# Side-chain changes in a minibinder against a DUF86 domain-containing protein

The target is a DUF86 domain-containing protein, possibly represented here by a single domain.

Target sequence: MRTGKRELLDYLQDILDAIESAESFVVDMDYTAFEADEKTNFAAVRALEIVGEASKKIPPDIRREYPDLPWREMAGMRDKLSHDYFGVNLQRVFETVRRDLPPLRASIEKIVEKLKAAEGDRKG

Starting minibinder, 73 residues: MTIAEKKARARVLLAAAEDPEIEEFFGARWFIPDAKIETDDDDGDDVLNMSNAEYIAFLKRLLRELEEEEARQ

The site is largely helical. It runs from target K56 to H83, including a loop at P67–P70, and takes in further residues between R92 and K110. All structures and binding effects described here are computed, and however plausible, they remain unmeasured predictions. Each variant is built from and compared with the best design so far, called the reference, and its changes are carried forward only where stated.

## F25G

Binder F25, in a loop, only grazes target K80 and D100. When it becomes glycine, binding should strengthen, and this variant becomes the reference. Binder R29 gains contact with target R92 and E95, while binder residues 31–33 lose some contacts. Glycine may free the backbone to settle differently.

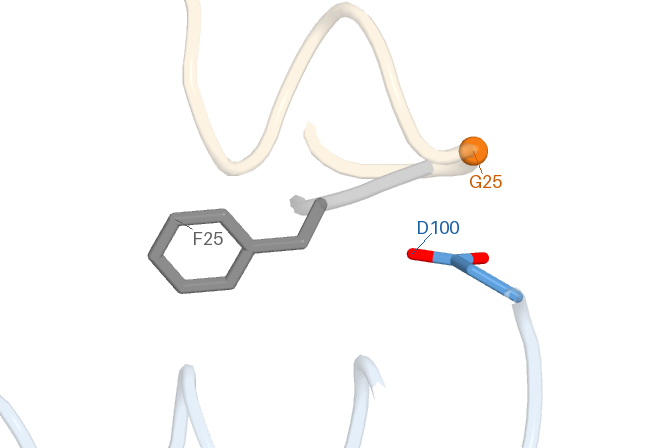
F25G near target D100, with the old binder laid onto the new pose, the old side chain gray, the new residue orange and target residues blue. Each close-up shows one of several predicted models, with close polar atoms joined by dashes; only those that persist from model to model count as bonds in the text.

## G25R, G27H and I32Q

Binder G25 and G27 brush target D100 and E73, respectively, and I32 rests on target G76. With arginine, histidine and glutamine in their places, the predicted interaction suffers greatly. No reliable pose emerges. Replacing the glycines may strain the start of helix 2, but the effects cannot be separated.

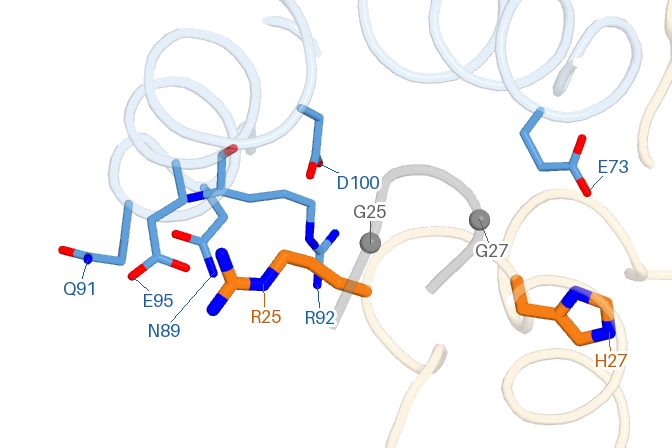
G25R and G27H laid onto the earlier pose, with target E73, N89, Q91, R92, E95 and D100.

## V47F

Binder loop residue V47 lies against target R72 and makes a backbone hydrogen bond to it. Set against the reference, the phenylalanine variant shows inferior predicted binding. The ring reaches target R63, R64, P67 and W71, but binder D43 loses its salt bridge to R64 and binder L48 leaves target A75. The added bulk may displace useful neighbours.

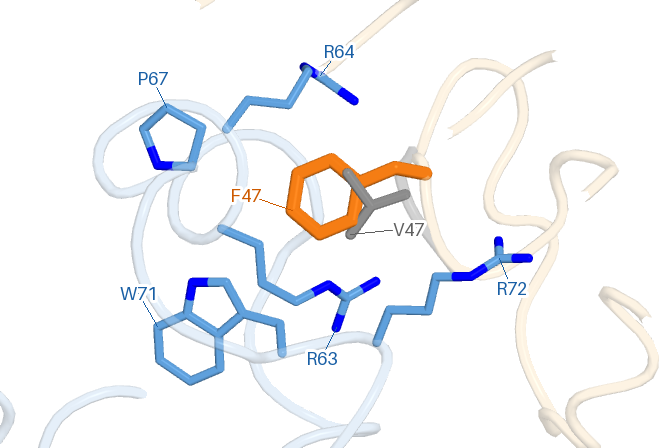
V47F with target R63, R64, P67, W71 and R72.

## R9N and I37V

Binder R9, in helix 1, forms a salt bridge with target D68, touches L69 and hydrogen-bonds to S107, while loop residue I37 meets target R72 and A75. Both are shortened, and the predicted outcome is an improvement, so both changes are kept. N9 hydrogen-bonds to D68 and V37 stays on A75. Smaller side chains seem sufficient, although the contacts do not explain the gain or assign it to either.

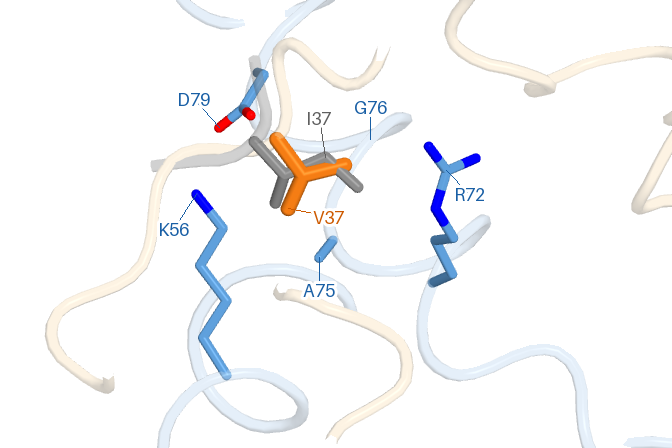
I37V with target K56, R72, A75, G76 and D79.

## E24L, D46E and Y55R

Binder E24 skims target R99, D46 meets target P60 and R63, and Y55 in helix 3 lies against target R72 and E73, hydrogen-bonding to the latter. When all three changes are applied, binding should weaken. L24 and E46 hold no lasting contact. R55 pairs with E73 but brings positive charge close to R72; this repulsion and the lost salt bridge to R63 may both contribute.

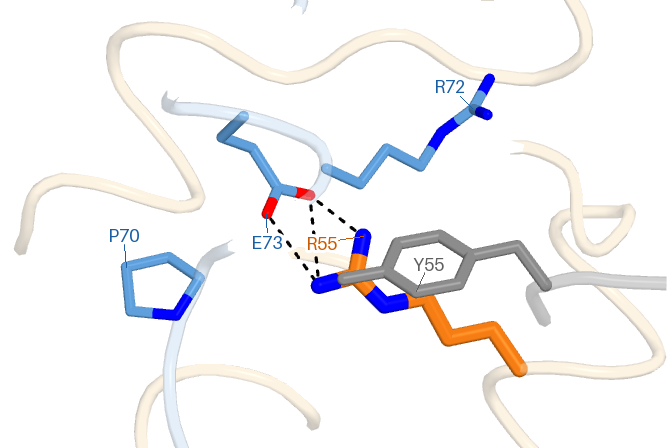
Y55R with target P70, R72 and E73.

## L48A

Binder loop residue L48 sits among target K56, R63, R72 and A75. The modelled interaction with the alanine variant suffers severely. A48 retains only a glancing contact with R72, suggesting that leucine fills a recess lined by the hydrocarbon portions of these side chains.

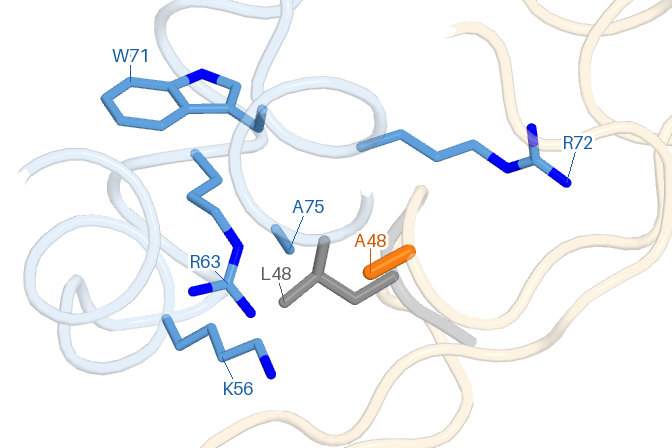
L48A with target K56, R63, W71, R72 and A75.

## F26Y

Binder F26, in helix 2, covers target P70, M74, M77, T96, D100 and L104. The tyrosine variant is practically indistinguishable from the reference in predicted binding and is not adopted. Y26 has no persistent contact, while binder W30 takes up P70, M74 and D100. The hydroxyl may be unwelcome in this mostly nonpolar patch, with tryptophan compensating.

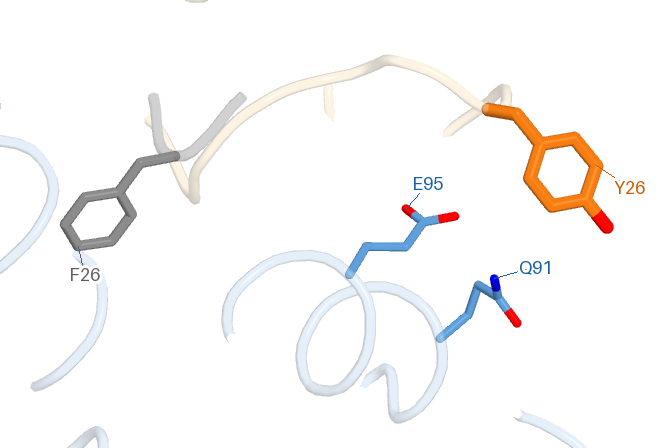
F26Y with target Q91 and E95, the old binder laid onto the new pose.

## I32P and V37I

In the binder's long loop, I32 touches target G76 and K80, and V37 touches target A75. With proline and isoleucine in their places, binding should persist roughly unchanged, so the reference stands. P32 disengages, whereas I37 adds target R72 and G76. Losses and gains may cancel.

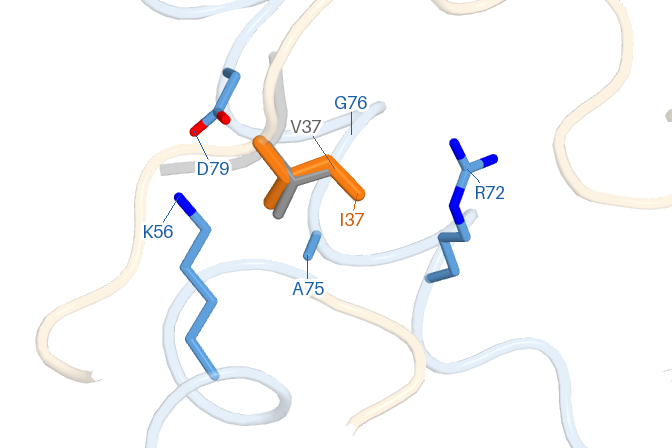
V37I with target K56, R72, A75, G76 and D79.

## G27K and F31D

Binder G27 is just within reach of target E73, and loop residue F31 makes a backbone hydrogen bond to target K80. With lysine and aspartate here, the computed interaction suffers heavily. The binder cannot be placed with confidence. Crowding at position 27 or a negative charge at 31 could be responsible.

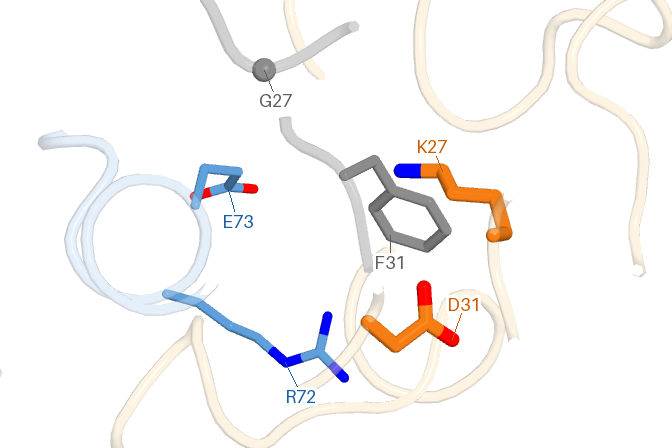
F31D and G27K laid onto the earlier pose, with target R72 and E73.

## Y55I

Binder Y55, which rests on target R72 and hydrogen-bonds to E73, is now changed alone. Compared with the reference, the isoleucine variant has far inferior predicted binding and no dependable pose. The short, branched side chain probably replaces neither the ring's flat surface nor the hydroxyl's bond.

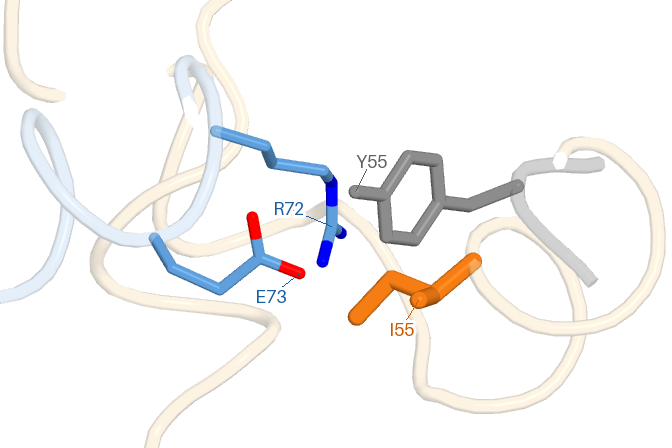
Y55I laid onto the earlier pose, with target R72 and E73.

## R29Y

Binder R29, in helix 2, contacts target R92 and forms salt bridges with E95 and D100, close to the like-charged R99. It is changed to tyrosine, with essentially no change in predicted binding. Y29 lies against target N89 and R92 and makes a backbone hydrogen bond to K80, perhaps offsetting the lost charge pairs. The reference keeps arginine.

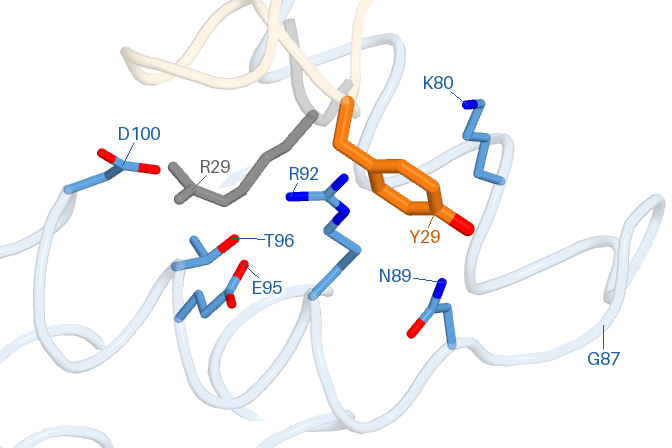
R29Y with target K80, G87, N89, R92, E95, T96 and D100.

## G25Y, E38A and Y55F

Binder loop residue E38 pairs with target R78 and hydrogen-bonds to K56, D79 and H83. Binder G25 grazes target D100, and Y55 engages target R72 and E73. When the three are replaced, binding should weaken sharply. No trustworthy pose remains. The variant gives up a flexible glycine, a carboxylate and a hydroxyl together, and any of these might matter.

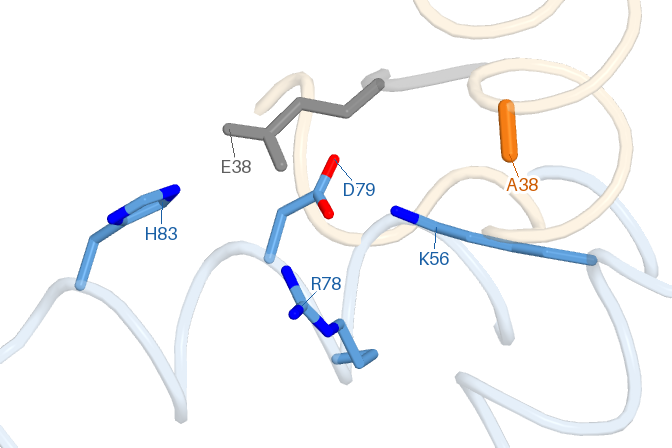
E38A laid onto the earlier pose, with target K56, R78, D79 and H83.

## L48D

Aspartate replaces binder L48, the residue nestled against target K56, R63, R72 and A75. The predicted interaction suffers greatly, leaving the pose uncertain. Although the surroundings are positively charged, this result and L48A together suggest that the position needs nonpolar bulk more than a countercharge.

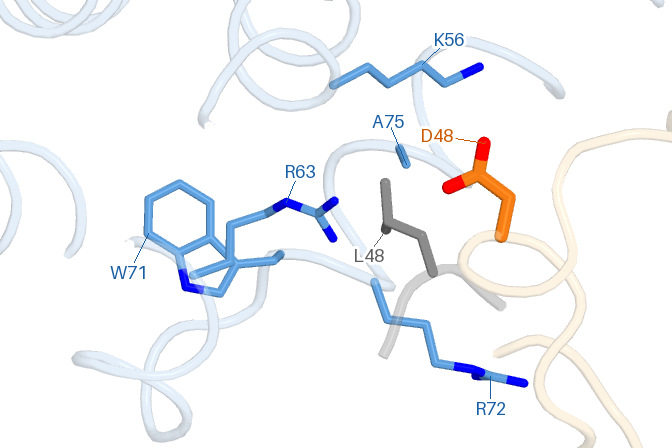
L48D with target K56, R63, W71, R72 and A75.

## F31R, G44P and S51T

Of these binder loop residues, F31 has a backbone hydrogen bond to target K80, G44 has no regular partner, and S51 brushes target R72. Set against the reference, the triple variant shows superior predicted binding and replaces it. Contacts at the changed positions stay alike, but binder I32 exchanges K80 for packing and a backbone hydrogen bond with R72. The loop may be better shaped, though no single change can be credited.

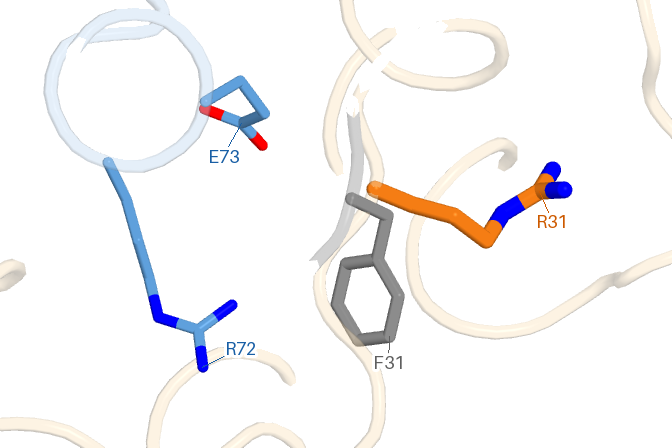
F31R with target R72 and E73.

## E5D and F26R

Binder E5, in helix 1, pairs with target K110, and F26 covers the patch around target M74 and M77. They become aspartate and arginine, and the outcome is a steep decline in predicted binding. D5 scarcely reaches K110, and R26 leaves the patch, merely skimming target R99. A charged group probably suits that surface poorly, although the lost salt bridge may also count.

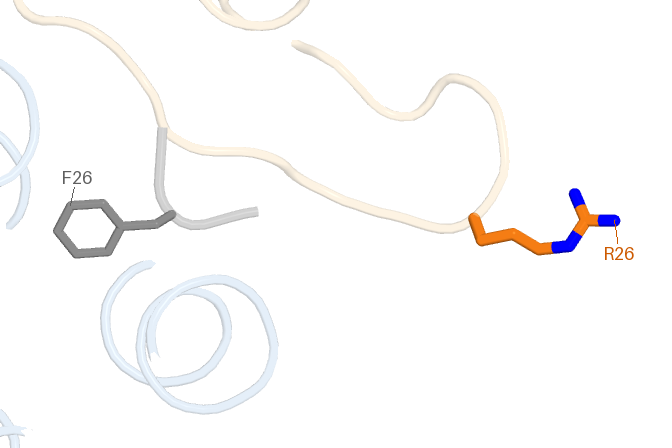
F26R with the old binder laid onto the new pose and no target residue near enough to draw.

## D41N

Binder loop residue D41 has only marginal contact with target P60. When it becomes asparagine, binding should stay about the same, and the reference is retained. N41 grazes target P60 and R63, so the charge at this peripheral position appears dispensable.

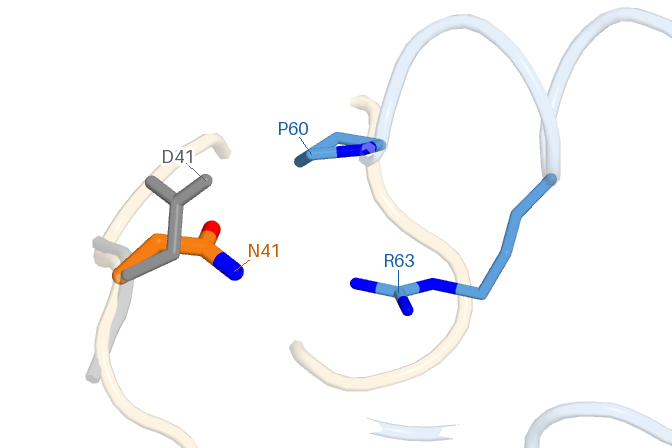
D41N with target P60 and R63.

## K6A, R29F and I32L

Binder K6, in helix 1, touches target D68, R29 pairs with target E95 and D100, and I32 lies on target R72 and G76. The modelled interaction with this triple variant suffers severely. A6 still meets D68, F29 lacks the salt bridges, and L32 rests on target G76 and D79 without the backbone bond to R72. Because F29 makes the same contacts as the tolerated Y29, suspicion falls on the other changes or on the combination.

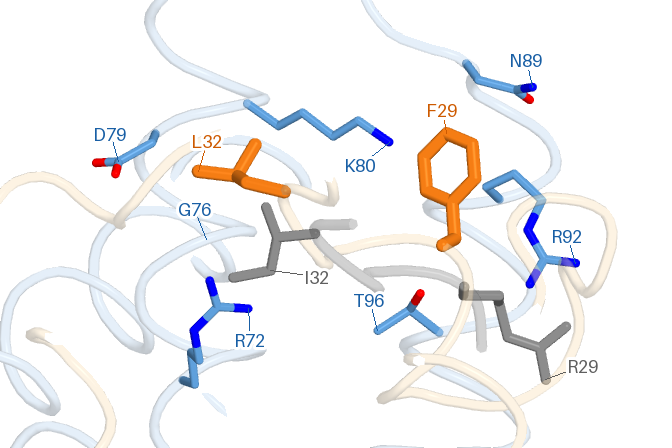
R29F and I32L with target R72, G76, D79, K80, N89, R92 and T96.

## A35Q

Binder loop residue A35 hardly reaches target R72. The glutamine variant is about level with the reference in predicted binding and is not kept. Q35 is equally marginal, suggesting that this side chain contributes little to the interface.

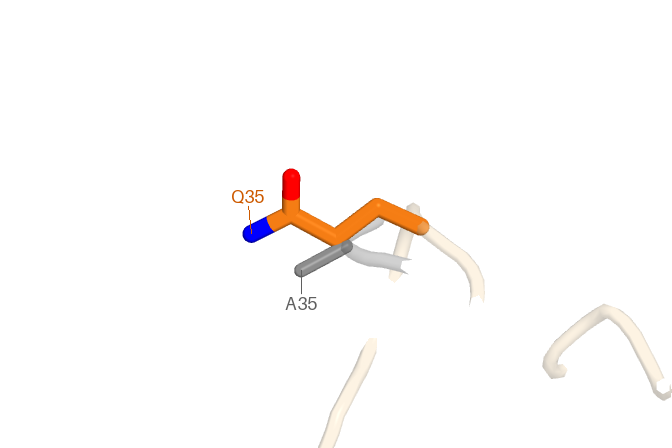
A35Q, with no target residue near enough to draw.

## What the predictions favor

The best design overall carries R9N, F25G, F31R, I37V, G44P and S51T. It is predicted to bind far better than the start, with a confidently modelled interface.

Final sequence: MTIAEKKANARVLLAAAEDPEIEEGFGARWRIPDAKVETDDDDPDDVLNMTNAEYIAFLKRLLRELEEEEARQ

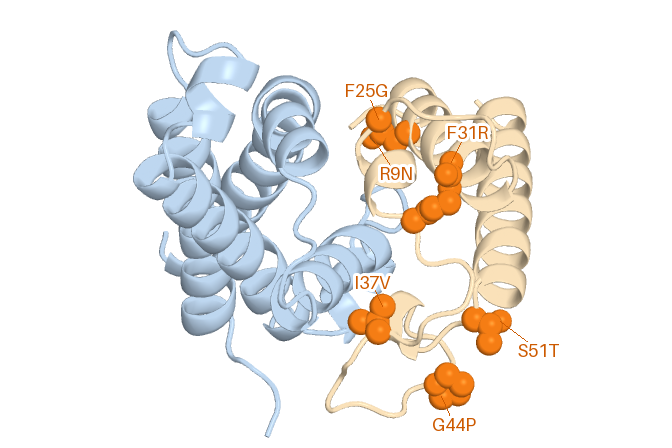
The final complex, with the target pale blue, the binder pale orange and side chains that differ from the start as orange spheres.

The predictions favor a binder with leucine-like nonpolar bulk at position 48, among target K56, R63, R72 and A75, and tyrosine at 55, against target R72 and E73. They also favor an aromatic ring over target P70 and M74, here supplied by binder F26. Around these, binder N9 hydrogen-bonds to target D68, binder I32 and M50 make backbone bonds to target R72, and binder E38, D43 and D46 pair with target arginines, though these contributions are not tested singly.

Glycine is preferred at binder position 25, while 29, 35 and 41 tolerate the single changes tried. The predictions disfavor a small or acidic residue at 48, isoleucine at 55 and a bulky ring at 47. Less certainly, since the evidence comes from combined changes, they also disfavor arginine at 26 and large side chains in place of G27.